Scientist: A tyrosine surrounded by binder glutamates marks this site on a Burkholderiaceae lysozyme. The binder is a 64-residue minibinder with three helices.

The target sequence is: MTDPLYQCVTNTDPNSNINVYTSRLCRPWKISNEGLSFVAVIESGLLNGKNFQGHQVTDGFILTVYLDNRGLPTVGCGHLVVPNDKLKTGQAITIEQAQKFLRDDLAAVENRLNRDVKVPLYQFEYDALVSIVFNCGAYGGADKIIAKINIGNYNALFDFILTYRIGNNPNLKHRRFWEGRLFASGVYDARH

The starting binder is: MTEEEKEERKEFRASAKKVLAMYGEKKLEKFDKNFDKFAKLYFKYLDEGISANEAKRIIIAEVL

Predicted structure:
């Protein structure tokens, strides 16, 4: 059976007139700025304000290095501080640095999706998959959702997403709902 | 072990070691010496629905 992927349009041509929000495109994909904000909000729990631990959130990011509940220095969107970051607890970063940390932390997820998703996607469908796979892991945790999307029945994905790798965790059930809405309807709202 | 599991295992090892480097060579050695155990825990947590990021945090804290 002929794989429909061979007929896809891709947005890798900088002179393309293709509007990525009005067409499904073949790989390669990159998370949109809206998708990055969605991931940040869904990870942090709010767009702006103080979270339940008292940390200030700005556009979904925590911009001051803090210790997580296990004493690990953390900043941005759940970014574990590494030595090359040259950051200490209490130190501030810019929103642009937080966004770069998140893009770097998403690299394995995007590489896996670009390698193995073989059907065309709207940008918002891709951004939803990035969020789900970031949560579940780029390799083993991504296998079944990638297999499901590759069938090419996009309408079946919403119900599949709603319970994907949530165990008994109501926070994950809630997260999958927002990710499912993004996939099915292009709604970049993770607030609630 | 599947190719995807091998890649996940490699990514987990590399990223955990980047964080553990902050805490000295003793912690890196403990992690590497017991890596098979920590990798099993990592995949167990993923199967339980714990996020990859949270699973890594739990294991790093266990090493420390």
């Amino acid at each position: 059976m002929t794989d429909p992927l061979y007929q896809c349009v891709t947005n890798t041509d900088p002179n393309s007139n293709i509007n990525v929000y009005t067409s499904r495109l073949c790989r390669p994909w990159k998370i949109s700025n809206e998708g990055l904000s969605f991931v940040a909000v869904i990870e942090s729990g709010l767009l702006n304000g103080k979270n339940f631990q008292g940390h200030q959130v700005t556009d979904g990011f925590i911009l001051t290095v803090y210790l997580d509940n296990r004493g690990l220095p953390t900043v941005g969107c759940g970014h574990l501080v590494v030595p090359n970051d040259k950051l200490k607890t209490g130190q501030a970063i810019t929103i642009e640095q937080a966004q770069k940390f998140l893009r770097d932390d998403l690299a394995a997820v995007e590489n896996r999706l670009n390698r193995d998703v073989k059907v065309p996607l709207y940008q918002f469908e891709y951004d939803a998959l990035v969020s789900i796979v970031f949560n579940c892991g780029a390799y083993g945790g991504a296998d079944k959702i990638i297999a499901k999307i590759n069938i090419g029945n996009y309408n079946a994905l919403f119900d599949f997403i709603l319970t994907y790798r949530i165990g008994n965790n109501p926070n994950l059930k809630h997260r999958r709902f927002w990710e499912g809405r993004l996939f099915a309807s292009g709604v970049y709202d993770a607030r609630h | 072990m599947t190719e995807e599991e091998k890649e996940e295992r490699k990514e987990f090892r590399a990223s955990a070691k980047k964080v553990l480097a902050m805490y000295g060579e003793k912690k890196l050695e403990k992690f590497d010496k017991n890596f098979d155990k920590f990798a099993k825990l990592y995949f167990k947590y993923l199967d339980e629905g714990i996020s990859a990021n949270e699973a890594k945090r739990i294991i790093i804290a266990e090493v420390l």

Colleague: Every effect described here rests on a computed assessment of the interface, and the structures too are predicted, not measured. Each mutant is made from the best design so far, the parent sequence, and compared with it.

Scientist: In helix 1, binder Glu11 rests against that tyrosine, target Tyr139. What does E11Y do?

Colleague: The predicted effect is neutral, so the swap is not kept. Tyr11 touches target Ala108 as well as Tyr139, but the extra contact brings no evident benefit.

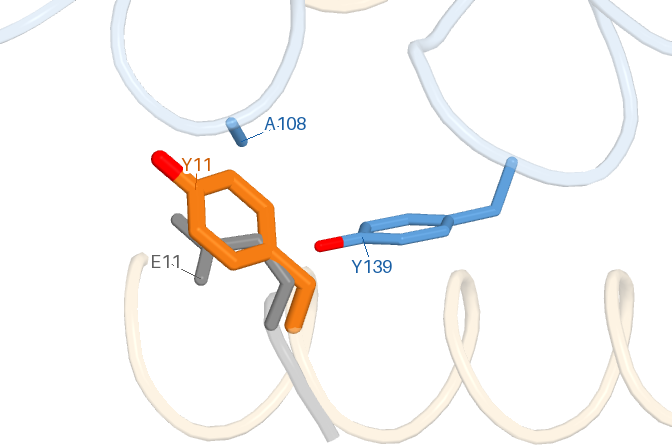
E11Y is shown near Ala108 and Tyr139, with the old side chain gray, the new one orange and target residues blue. Each close-up shows one of several predicted models, with close polar atoms joined by dashes; the description keeps to bonds found in a majority of the models.

Scientist: Binder Arg57, in helix 3, forms a salt bridge with target Asp68, lies against Leu72, Thr74 and Leu80, and hydrogen-bonds to Thr74 and the Gly78 backbone. What about R57Y?

Colleague: It is predicted to diminish binding greatly, and Arg57 stays. The mutant has no reliable placement, probably because tyrosine cannot reproduce arginine's charge and spread of hydrogen-bond donors.

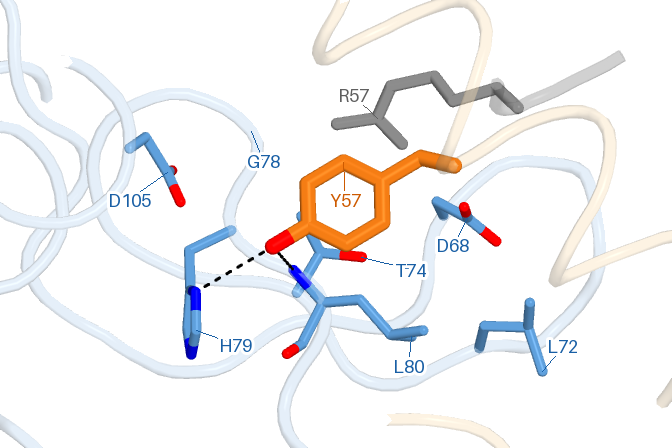
R57Y is shown with target Asp68, Leu72, Thr74, Gly78 and Leu80.

Scientist: Binder Glu8, in helix 1, touches target Tyr139 and hydrogen-bonds to its backbone. How does E8M fare?

Colleague: The predicted effect is strongly negative, so it is dropped. Met8 touches target Tyr139 and Gly140 without the hydrogen bond, and binder Met22 loses target Val81. Nonpolar contact seems a poor substitute for the carboxylate.

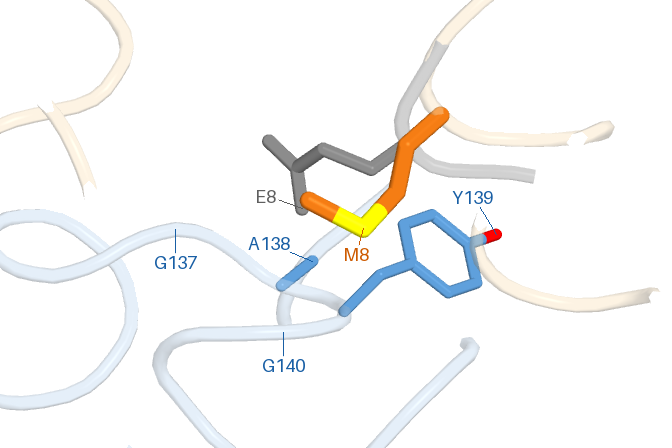
E8M is shown beside target Tyr139 and Gly140.

Scientist: Binder Phe12, also in helix 1, has no lasting target contact. What happens with F12L?

Colleague: It is predicted to boost binding and joins the parent sequence. Leu12 makes no lasting contact either, but binder Asn53 gains target Phe134, while binder Met22 loses target Val81 and Val82. The helices may settle differently, though the contacts don't explain the gain.

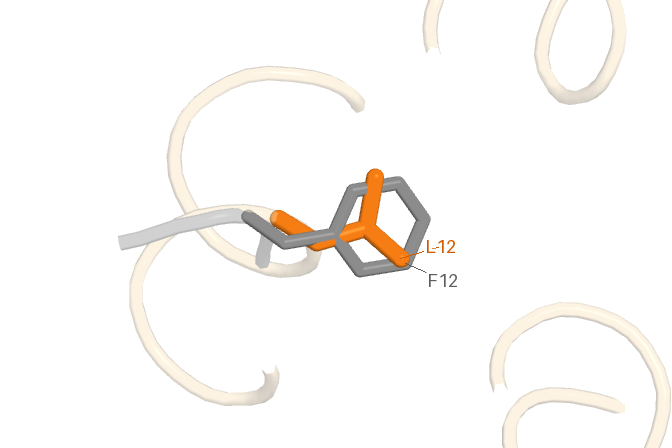
F12L is shown with no target residue close enough to draw.

Scientist: Nearby, binder Glu7 leans on target Tyr139. What does reversing its charge with E7K do?

Colleague: Predicted binding is about unchanged, and Glu7 stays. Lys7 still touches Tyr139 and sits near the like charge of target Arg115, so this position apparently tolerates either charge.

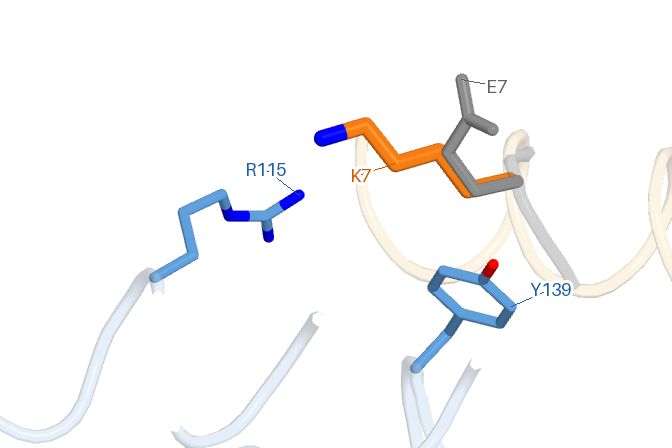
E7K is shown with target Arg115 and Tyr139.

Scientist: At the start of helix 3, binder Ala52 shares a backbone-to-backbone hydrogen bond with target Asn135. And A52P?

Colleague: The predicted effect is positive, and the swap is carried forward. Proline, which has no backbone NH, gives up that bond and fits against target Cys136 and Gly137. Binder Asn53 trades target Phe134 for a hydrogen bond to the Gly78 backbone. The rigid ring may both fit this surface and steady the start of the helix.

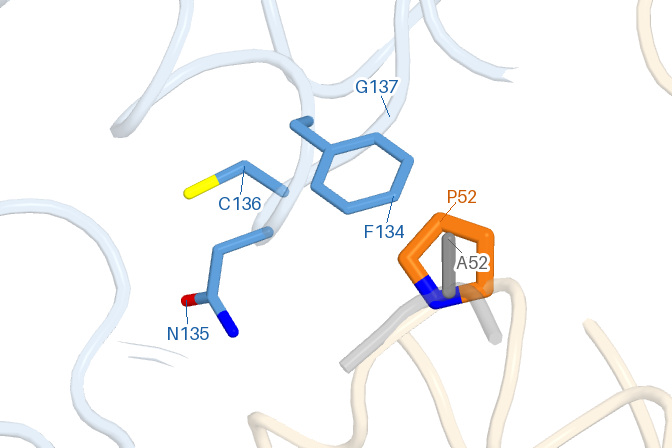
A52P is shown with target Phe134, Asn135, Cys136 and Gly137.

Scientist: Consider S15T, K26E and P52A together. Binder Ser15 in helix 1 and Lys26 in helix 2 have no lasting target contacts, while Pro52 touches target Cys136 and Gly137.

Colleague: This mutant is predicted to diminish binding and is set aside. Thr15 grazes target Leu80, and Glu26 finds no steady partner. Ala52 regains its bond to target Asn135, but binder Asn53 loses its bond to Gly78. Binder Glu4 gains contact with target Asp143, and Glu8 a bond to the Tyr139 backbone. Losing proline is a plausible cause, but the other swaps could contribute.

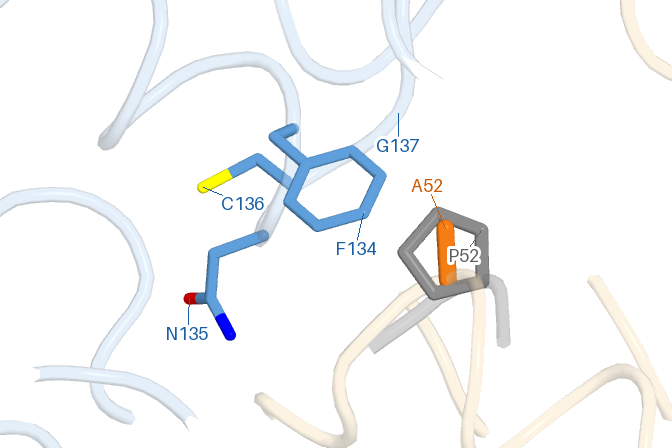
P52A is shown with target Phe134, Asn135, Cys136 and Gly137.

Scientist: In the parent sequence, Glu8 and Glu11 simply lie against target Tyr139, and Ile58 in helix 3 against target Arg70. What about E8M, E11V and I58W?

Colleague: Together they have a large negative predicted effect and are discarded. The new side chains keep those partners, with Met8 adding target Gly140, but the binder shifts. Its Glu4 gains Gly140 and loses salt bridges to target Arg112 and Arg115, while its Met22 and Tyr23 gain target Asn84 and Pro83, respectively. E8M may contribute, given its earlier result alone.

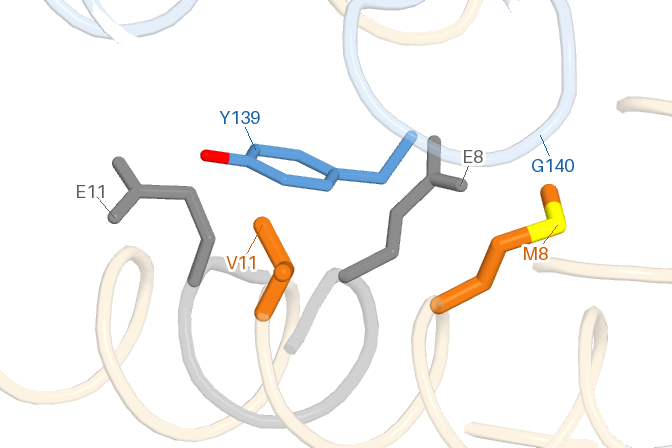
E8M and E11V are shown beside target Tyr139 and Gly140.

Scientist: What of E8V, N53T and R57L? Binder Glu8 touches target Tyr139, Asn53 bonds to target Gly78, and Arg57 has its network around target Asp68.

Colleague: They are predicted to diminish binding sharply, so the parent sequence stands. No dependable arrangement emerges from which to read contacts. Removing several polar groups could be responsible, but this mutant cannot separate their effects.

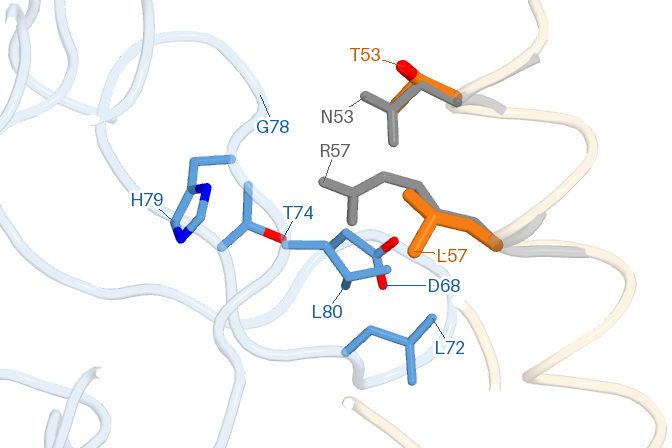
R57L and N53T are laid onto the earlier design's pose near target Asp68, Thr74 and Gly78.

Scientist: And R57L alone, replacing the binder arginine that pairs with target Asp68 and lies along Leu72 and Leu80?

Colleague: The predicted effect is strongly negative, and it is not kept. This swap alone leaves the binder's position uncertain. Leucine might suit the target leucines, but it is shorter and offers no side-chain salt bridge or hydrogen bonds.

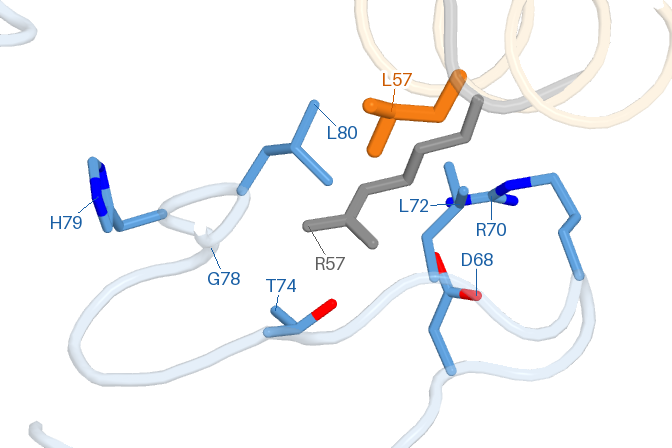
R57L is shown with target Asp68, Leu72, Thr74, Gly78 and Leu80.

Scientist: Binder Lys27 and Phe43, in helix 2, lack lasting target contacts, and Ala61 in helix 3 touches target Arg70. How do K27A, F43K and A61K fare?

Colleague: The combination is predicted to boost binding, and all three enter the parent sequence. Lys61 lies against Arg70 and hydrogen-bonds to its backbone, while binder Ile58 loses contact with it. Lysine's reach may help, though the helix 2 swaps could also matter.

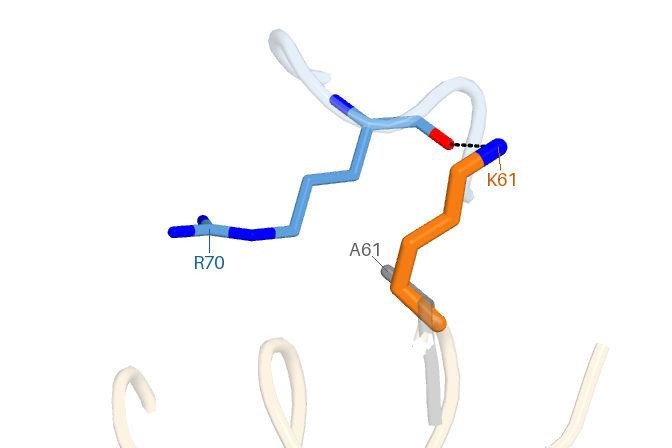
A61K is shown beside target Arg70.

Scientist: Binder Met22, in helix 1, rests on target Pro83. What does M22V do?

Colleague: Its predicted effect is negative, so Met22 stays. Val22 still touches Pro83, leaving the loss unexplained by contacts. Perhaps the short, branched side chain suits the helix less well.

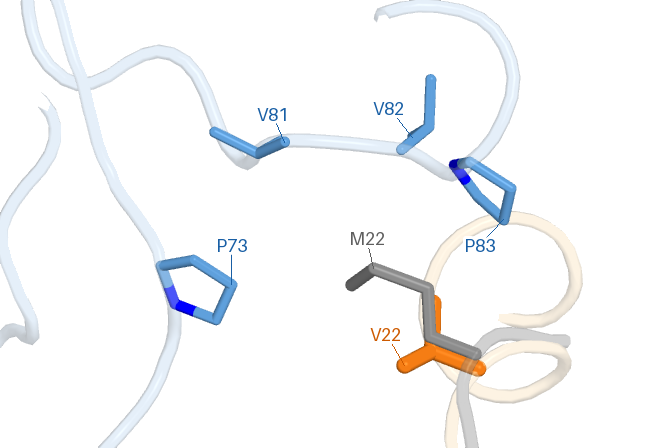
M22V is shown with target Pro73, Val81, Val82 and Pro83.

Scientist: R57W puts a large ring where binder Arg57 meets target Asp68, Thr74 and Gly78. What follows?

Colleague: It is predicted to diminish binding severely and is dropped. The binder again cannot be placed reliably. As with tyrosine and leucine, bulk apparently cannot replace a charged, hydrogen-bonding tip.

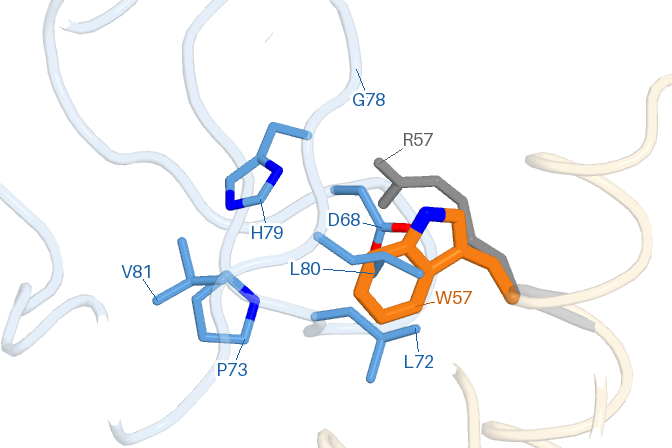
R57W is laid onto the earlier design's pose near target Asp68, Leu72, Gly78 and Leu80.

Scientist: And E8K, where binder Glu8 lies against target Tyr139?

Colleague: The predicted effect is large and negative, so Glu8 remains. Lys8 still touches Tyr139, and binder Met22 regains target Val81 and Val82, but binder Glu4 loses its packing against target Arg112 and its salt bridge to Arg115. Taken with methionine, this suggests that an acid here helps seat helix 1.

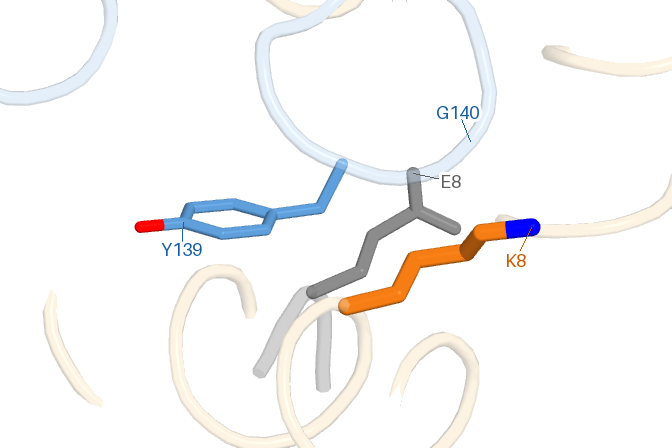
E8K is shown beside target Tyr139 and Gly140.

Scientist: Binder Ile60, in helix 3, sits against target Leu72. What about I60R?

Colleague: That swap is predicted to diminish binding greatly and is left out. No trustworthy complex emerges. A charged group probably fits poorly where two hydrophobic side chains meet.

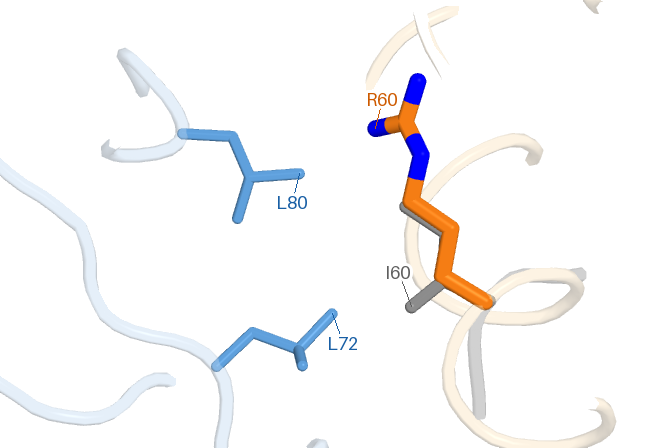
I60R is shown with target Leu72 and Leu80.

Scientist: Take E4F, E7F and S51Q. Binder Glu4, in helix 1, pairs with target Arg112 and Arg115 and touches Tyr139, though it lies near the acidic Asp116 and Asp143. Binder Glu7 also touches Tyr139, and Ser51, in a loop, touches target Asn135.

Colleague: The predicted effect is strongly negative, and none is kept. The placement is too uncertain to give contacts. Losing Glu4's salt bridges is one possible reason, but no swap is isolated.

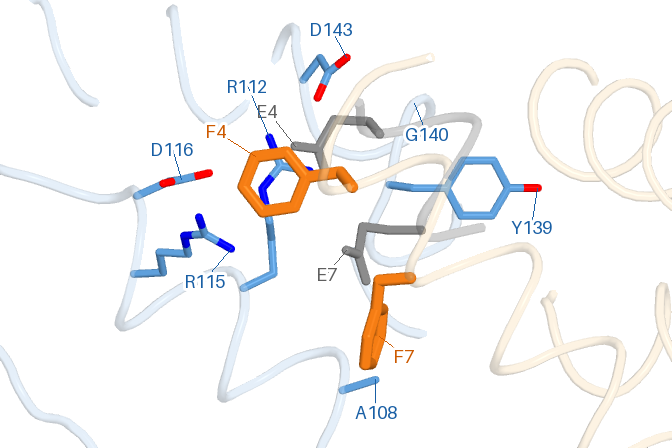
E4F and E7F are shown with target Arg112, Arg115, Asp116, Tyr139 and Asp143.

Scientist: Binder Lys61 lies along target Arg70 and bonds to its backbone. What does K61Q do?

Colleague: The predicted effect is neutral, and Lys61 stays. Gln61 also touches and hydrogen-bonds to Arg70, while binder Met22 gains target Pro73. A positive charge seems unnecessary here.

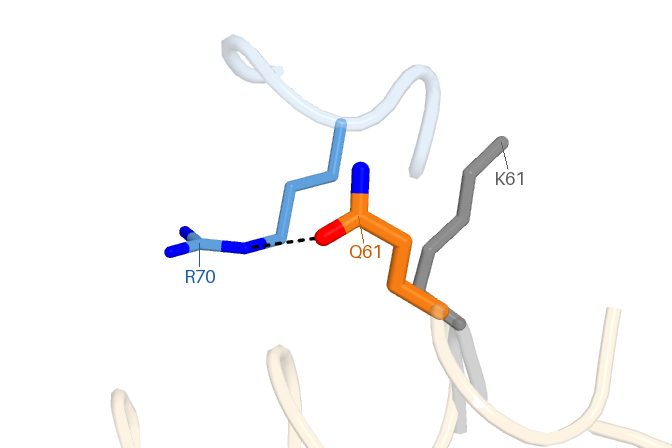
K61Q is shown beside target Arg70.

Scientist: Which design is best overall?

Colleague: It carries F12L, K27A, F43K, A52P and A61K. Together they are predicted to boost binding greatly over the start, with a confidently modelled interface.

Its sequence is: MTEEEKEERKELRASAKKVLAMYGEKALEKFDKNFDKFAKLYKKYLDEGISPNEAKRIIIKEVL

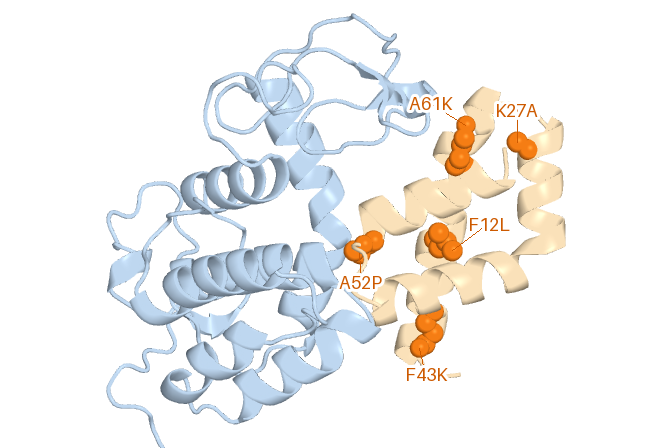
The whole final complex is shown with the target pale blue, the binder pale orange and side chains that differ from the start as orange spheres.

Scientist: So what does this target want from a binder?

Colleague: On binder helix 3, the predictions favor arginine at 57, reaching target Asp68, Thr74 and Gly78, and hydrophobic Ile60 against target Leu72. They favor proline at 52 against target Asn135, Cys136 and Gly137. At 61, lysine and glutamine, both long and polar, serve about equally beside target Arg70.

On helix 1, they favor glutamate at 8 beside target Tyr139, leucine over phenylalanine at 12, and methionine over valine at 22 beside target Pro83. Binder Glu4 pairs with target Arg112 and Arg115, though its contribution is never isolated, while positions 7 and 11 each tolerate a quite different side chain. The predictions argue against aromatic or aliphatic replacements for Arg57, a neutral or positive side chain in place of Glu8, and arginine at the hydrophobic contact made by Ile60.